# Designing a minibinder against a peroxiredoxin

The target is peroxiredoxin from Saccharibacter sp. 17.LH.SD.

Target sequence: MMASSPLFLTLADASWQRAHYGFVLATSALSLGRPTLLFAGGYSVHVFSHTMQGLEGALATEELLRKNVPSLHDLREAFFALDGRAIACETGMKMAGLTPQELVEGVRSGGMIRFLTEVEDHPILAL

Starting binder sequence: MPFDPDKAKQELKRLFYELLRIEKEKGPNISPETREAIKAYARFLVFFWFPGVEPTAEEVEAMKKYVRDVIKKN

This is the structural model for those sequences.
Amino acid sequence: MMASSPLFLTLADASWQRAHYGFVLATSALSLGRPTLLFAGGYSVHVFSHTMQGLEGALATEELLRKNVPSLHDLREAFFALDGRAIACETGMKMAGLTPQELVEGVRSGGMIRFLTEVEDHPILAL
Amino acid sequence: MPFDPDKAKQELKRLFYELLRIEKEKGPNISPETREAIKAYARFLVFFWFPGVEPTAEEVEAMKKYVRDVIKKN
């Protein structure tokens, strides 16, 4: 039996749709037993704020509910429930004006070097 | 009454948020068994949102019962 290979993901911009799909991928990998670490860089740090209001291009909540598509908030909750791990980029937080207190529980702040130290020689999927 | 996957997804999501509320209320006092149930349920929910294998009506009802029993214990 082989150990499940970890998934290391980065997000790098304010795109709501890119973030949503990143969490689709992350929650799916976690549900299959892959340990997953997501690094939110640049304005993607907003995915870990309580309101996510800094993300751009969000679909209306009512439309998502009507179509039974999980919201980004739903996916983030599943991500943490499945022991997903997250780092919010310190530089991205400064750019976005976010403090560590404005991040949801379970997210660490840190830099790219901290992320790469955890990644070691594993591949990174950049979204 | 035919099985309606979209309705089932909404019912499962409601129960998920009930479990998350219990997790928040219990904090460090949450039992390992309850934490494992939350994780198992989240896994099931993700499988149902993005299916590799479509769950049956029986599997959905069994998971609902499991979660309701966990909620009753807490």
């Amino acid at each position: 039996m082989m150990a499940s290979s970890p998934l290391f993901l980065t997000l790098a911009d304010a795109s709501w749709q890119r973030a949503h799909y990143g969490f689709v991928l992350a929650t799916s990998a976690l549900s299959l037993g892959r340990p997953t670490l997501l690094f939110a860089g640049g304005y993607s740090v907003h995915v870990f704020s309580h309101t996510m209001q800094g993300l751009e291009g969000a679909l209306a909540t009512e439309e998502l509910l009507r179509k039974n598509v999980p919201s980004l908030h739903d996916l983030r909750e599943a991500f943490f429930a499945l022991d997903g791990r997250a780092i919010a980029c310190e530089t991205g937080m400064k750019m976005a004006g976010l403090t560590p207190q404005e991040l949801v529980e379970g997210v660490r702040s840190g830099g790219m070097i901290r992320f790469l130290t955890e990644v070691e020689d594993h591949p990174i999927l950049a979204l | 009454m035919p099985f309606d996957p979209d309705k089932a997804k909404q019912e499962l999501k409601r129960l998920f948020y009930e479990l998350l509320r219990i997790e928040k209320e219990k904090g460090p006092n949450i039992s390992p068994e309850t934490r494992e149930a939350i994780k198992a349920y989240a896994r099931f929910l993700v499988f149902f949102w993005f299916p590799g294998v479509e769950p049956t009506a029986e599997e959905v009802e069994a998971m609902k019962k499991y979660v309701r029993d966990v909620i009753k214990k807490n």

All structures and binding effects here are model predictions, not experimental findings.

## The first helix

Leu20, on the binder's first helix, rests against the target's Glu77. What happens to predicted affinity when L20Y is introduced? It falls sharply, so the starting design remains the template, the best design so far. The mutant cannot be placed on the target with confidence, which leaves the cause uncertain, though the larger ring may simply not fit.

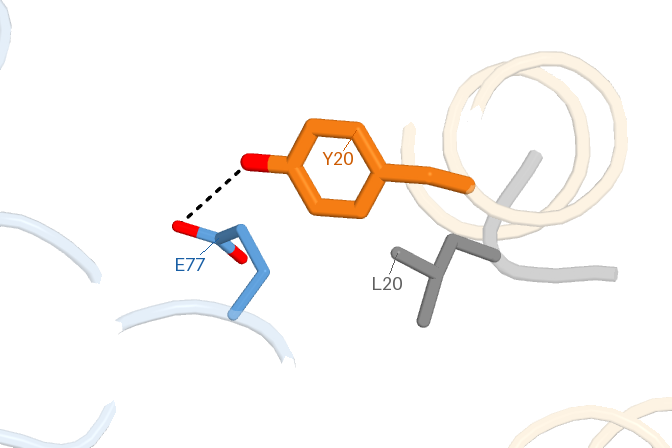
L20Y beside Glu77, with the old side chain in gray, the new one in orange and the target's residues in blue. Each close-up shows one of several predicted models, with close polar atoms joined by dashes; some don't hold up in repeat predictions, and the text doesn't count them.

The binder's Phe16 lies across the target's Glu77, Ala78 and Ala81. True or false: the F16H mutant is predicted to outperform the template? False, it does far worse, again without a reliable docked position. Alanines offer a shallow, nonpolar surface that probably suits a phenyl ring better than a smaller, polar imidazole.

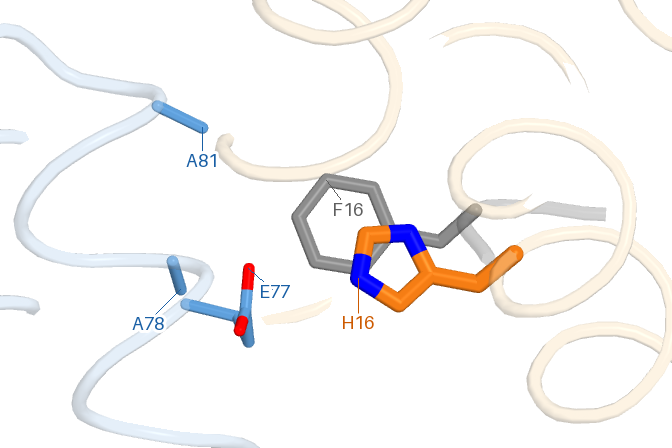
F16H with the target's Glu77, Ala78 and Ala81.

The binder's Gln10 hydrogen-bonds to Asn68 in a target loop. Is Q10T bad news for predicted binding? It is neither good nor bad, and the template stays. The shorter threonine makes no lasting contact, so this bond seems dispensable, perhaps because water can satisfy the same polar groups.

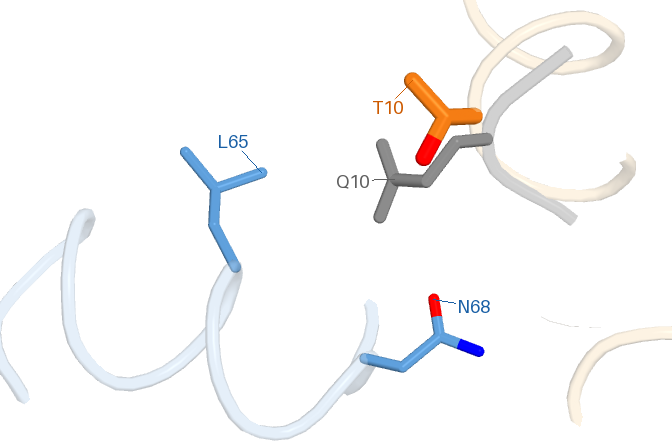
Q10T near the target's Leu65 and Asn68.

## Positions on both helices

On the binder's second helix, Phe47 touches the target's Ser31 and Leu32, while Phe48 has no steady partner. How does predicted affinity respond to F47R and F48M together? It rises, and this mutant becomes the template. Neither new residue holds on to the target, and the binder's Arg35 loses both its hydrogen bond to the Ala81 backbone and its salt bridge to Asp83. The contacts do not explain the gain, and neither edit can be credited alone.

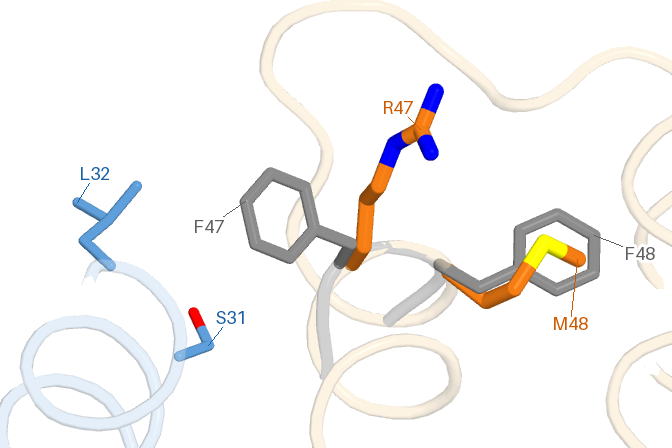
F47R and F48M with the target's Ser31 and Leu32.

Back on the first helix, the binder's Glu18 makes no lasting contact with the target. Would the E18R mutant be expected to beat the new template? No, the two roughly tie, and the edit is set aside. Arg18 also stays clear of the target. Arg35 recovers its bonds to the target's Ala81 and Asp83, which suggests that they are not decisive.

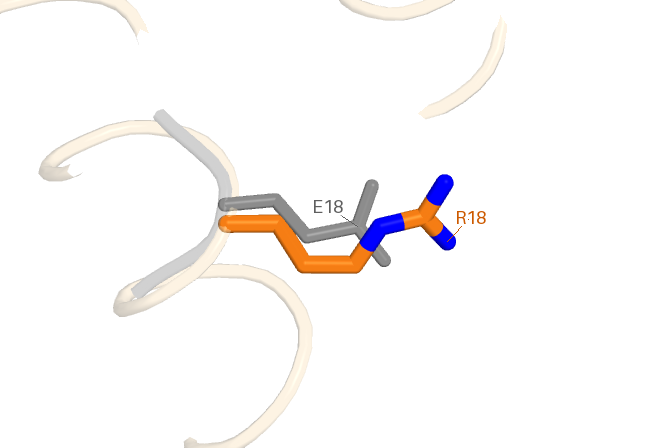
E18R, with no target residue close enough to draw.

## The second helix and adjoining loop

The binder's Trp49 spreads over the target's Pro70, Asp74, Leu75 and Ala78. Is W49Y bad news for modelled binding? Yes, very bad, and the template is kept. Tyr49 reaches Val69 and Pro70 but gives up the helical residues, while the binder's neighboring Phe50 loses Pro70 and Leu75. Tryptophan's double ring probably spans the target's loop and helix in a way that a single ring cannot.

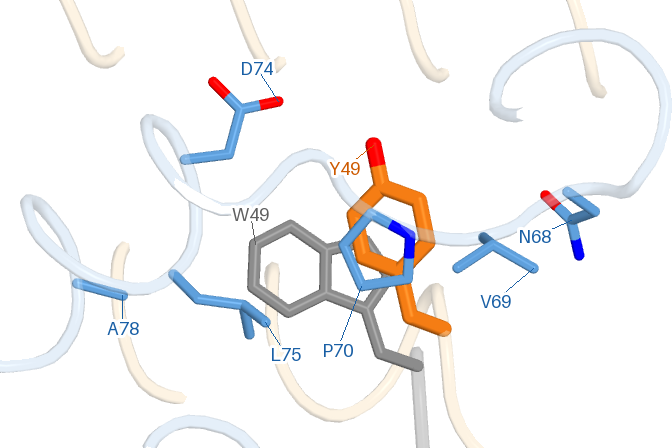
W49Y among the target's Asn68, Val69, Pro70, Asp74, Leu75 and Ala78.

The binder's small Ala42 sits against the target's Leu82. What does A42R do to predicted affinity? It lowers it steeply, so alanine stays. Arg42 touches Ala81 and Leu82 and even hydrogen-bonds to the Ala81 backbone. The surrounding packing shifts, however: the binder's Val46 trades Thr27 for Ala78 and Leu82, and Phe50 leaves Pro70. A long side chain in this tight spot likely displaces the helix, costing more than the new bond returns.

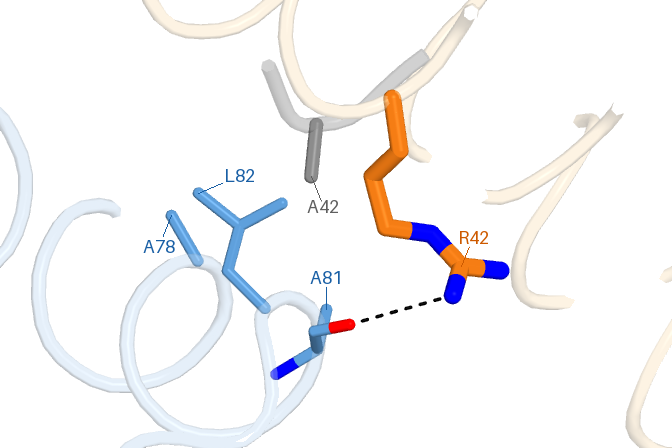
A42R with the target's Ala78, Ala81 and Leu82.

Phe50, in the loop just past the binder's second helix, nestles against the target's Val24, Pro70 and Leu75. True or false: F50L improves on the template in predicted binding? False, it underperforms and is dropped. Leu50 only grazes Val24 and Ser28, and polar bonds gained elsewhere, from the binder's Tyr17 and Arg35, do not make up the difference. Leucine is hydrophobic too, but apparently too small to fill this recess.

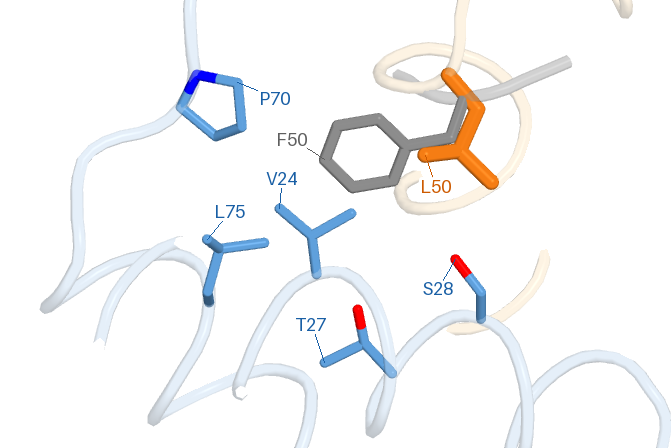
F50L with the target's Val24, Thr27, Ser28, Pro70 and Leu75.

The binder's Val46 leans on Thr27 and Ser31 of a target helix. Does V46P spell trouble for predicted binding? Yes, serious trouble, and valine is retained. Pro46 merely brushes Ser31, and the binder's Phe50 comes away from Pro70 and Leu75. Proline lacks the backbone NH that a helix uses for hydrogen bonding, so it may distort the turn leading to Trp49 and Phe50.

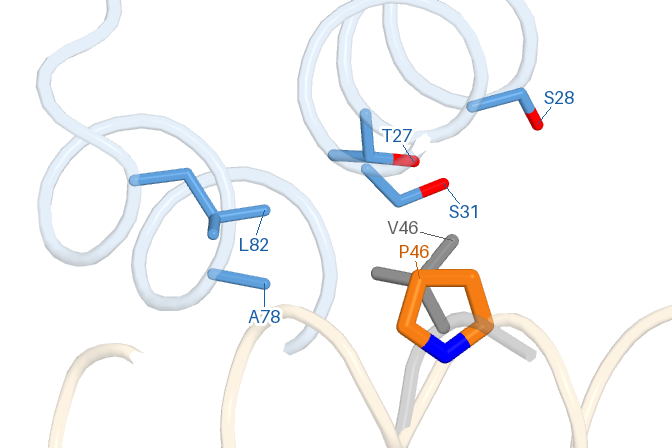
V46P with the target's Thr27, Ser28, Ser31, Ala78 and Leu82.

## Facing the target's Asp74 and Glu77

In the template, the binder's Phe16 still covers the target's Glu77, Ala78 and Ala81. Where does predicted affinity go with F16V? It goes far down, leaving the template unchanged. Val16 has no stable contact, and the binder's Lys13 stops packing against Asp74. Taken with the histidine result, this suggests that the position needs both reach and a nonpolar face.

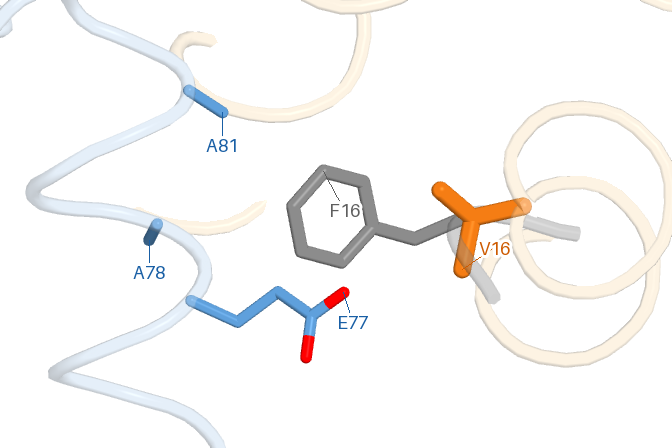
F16V with the target's Glu77, Ala78 and Ala81.

Next door, the binder's Tyr17 hydrogen-bonds to the target's Asp74 and lies against Glu77. Would the Y17E mutant come out ahead in predicted binding? No, it lands far behind and is discarded. Glu17 keeps neither contact. The edit replaces a ring and a hydrogen-bond donor with a negative charge, which the two acidic target residues probably repel.

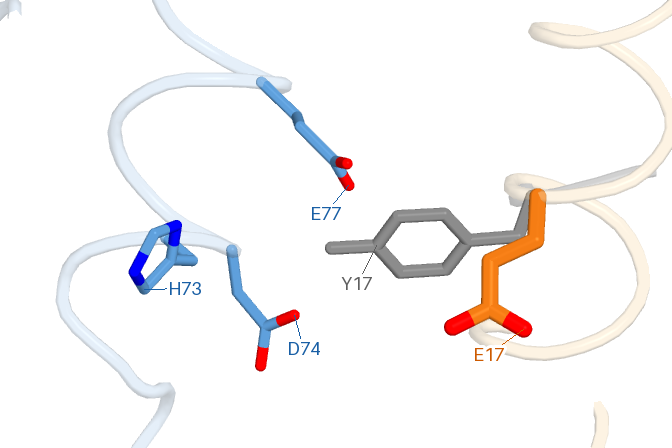
Y17E with the target's His73, Asp74 and Glu77.

The binder's Lys9 only skims the target's Asn68, while Phe16 covers Glu77 and the two alanines. Is pairing K9E with F16M bad news for computed binding? Yes, it is weaker, and neither edit is kept. Glu9 gains a hydrogen bond to Asn68, but Met16 makes only glancing contact with Asp74 and Glu77. Losing the phenyl ring is the likelier cause, given the other mutants at position 16, although this pair cannot separate the two effects.

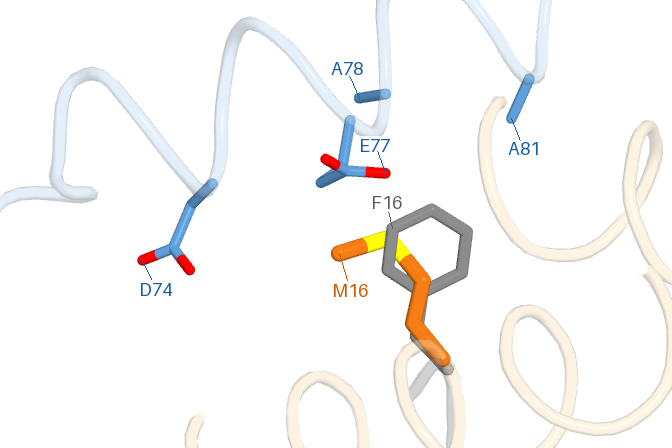
F16M with the target's Asp74, Glu77, Ala78 and Ala81.

The binder's Trp49 links the target's Pro70 with Asp74, Leu75 and Ala78. What becomes of predicted affinity with W49V? It drops steeply, and tryptophan stays. Val49 touches only Pro70. The binder's Ile38, Ala42 and Arg43 pick up contacts, but Phe16 slips off Ala78 and Ala81. As with tyrosine, a smaller side chain seems unable to span the site, and here the disturbance reaches the other helix.

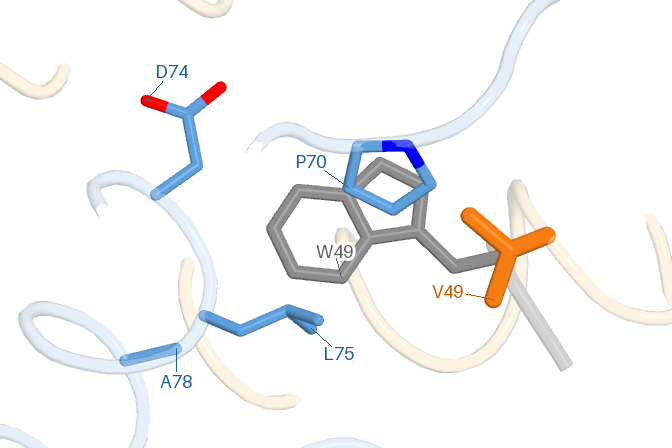
W49V with the target's Pro70, Asp74, Leu75 and Ala78.

## The rim and beyond

The binder's Asp6 touches and hydrogen-bonds to the target's Asn68, and its Arg43 rests on Ser31. True or false: a mutant with D6Q and R43T is predicted to outdo the template? False, it fares far worse and is not adopted. Gln6 and Thr43 keep the same contacts. Elsewhere in the binder, Lys39 loses Leu82 and Arg35 regains its bonds. These small shifts do not account for so large a drop, and either edit could be responsible.

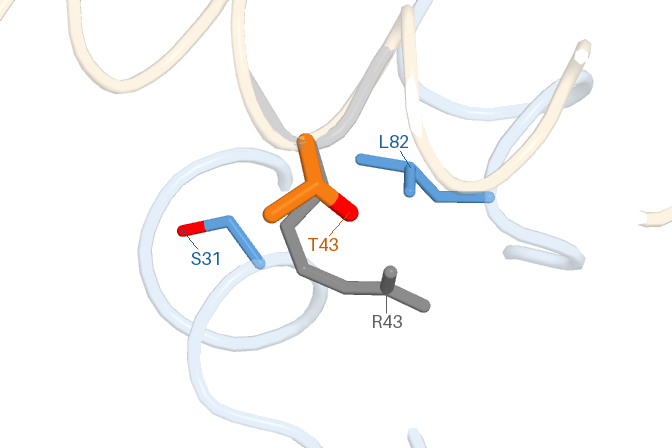
R43T with the target's Ser31 and Leu82.

Neither Glu23 on the binder's first helix nor Thr34 on its second has a steady target partner. Are E23Y and T34L together unwelcome for predicted binding? Yes, the mutant is worse, so the template holds. Tyr23 and Leu34 also stay off the target, and the contacts offer no explanation. An effect on the binder's own fold is possible.

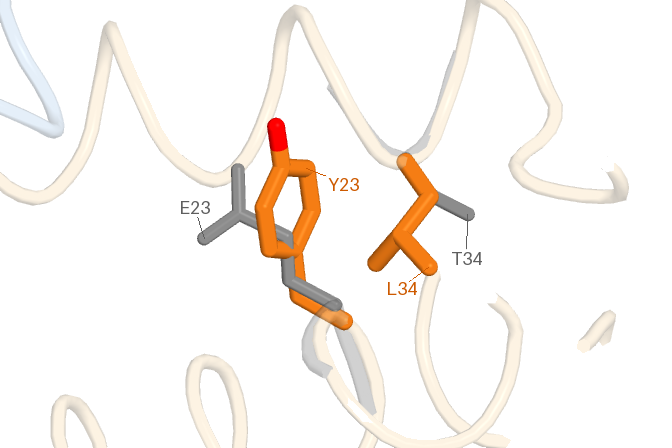
E23Y and T34L, with no target residue near enough to show.

Glu54, in the binder's loop after the second helix, makes no sustained contact with the target. What happens to predicted affinity when E54M is introduced? It rises, and this mutant becomes the template. Met54 forms no steady contact either, so the reason is unclear. Removing a negative charge might help against an acidic site, or methionine might settle the loop that carries Phe50.

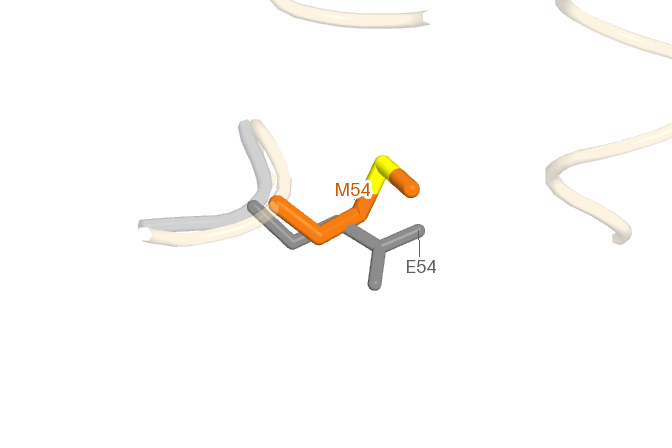
E54M, with no target residue within drawing distance.

## What this target wants

The best design carries F47R, F48M and E54M. It is predicted to bind far better than the starting design, and its interface is modelled with confidence.

Final binder sequence: MPFDPDKAKQELKRLFYELLRIEKEKGPNISPETREAIKAYARFLVRMWFPGVMPTAEEVEAMKKYVRDVIKKN

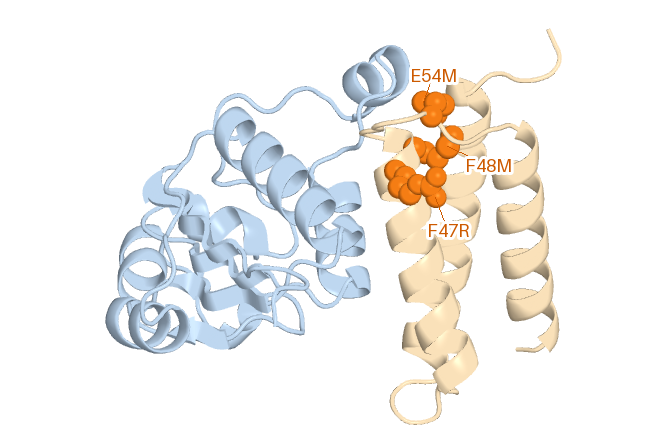
The final complex, with the target in pale blue, the binder in pale orange and the side chains that differ from the start as orange spheres.

The predictions favor a core of large aromatic binder residues: Phe16 over the target's Ala78 and Ala81, Trp49 spanning Pro70, Asp74 and Leu75, and Phe50 against Val24, Pro70 and Leu75. Toward the acidic Asp74 and Glu77, they favor the ring and hydroxyl of Tyr17, with Lys13 supplying an untested salt bridge and Leu20 adding moderate nonpolar bulk. The second helix does best with a small Ala42 against the target's Leu82 and with Val46 against Thr27 and Ser31.

At the rim, the bonds made by the binder's Gln10 and Arg35 appear optional, whereas Asp6 and Arg43 are safer kept, since changing them together is predicted to be costly. The predictions argue against shrinking the core aromatics, placing an acid at 17, adding bulk at 20 or 42, or putting proline at 46. The modelled gains come from leaving that core intact and changing residues that end up with no steady target contact, though such edits can also be neutral or harmful.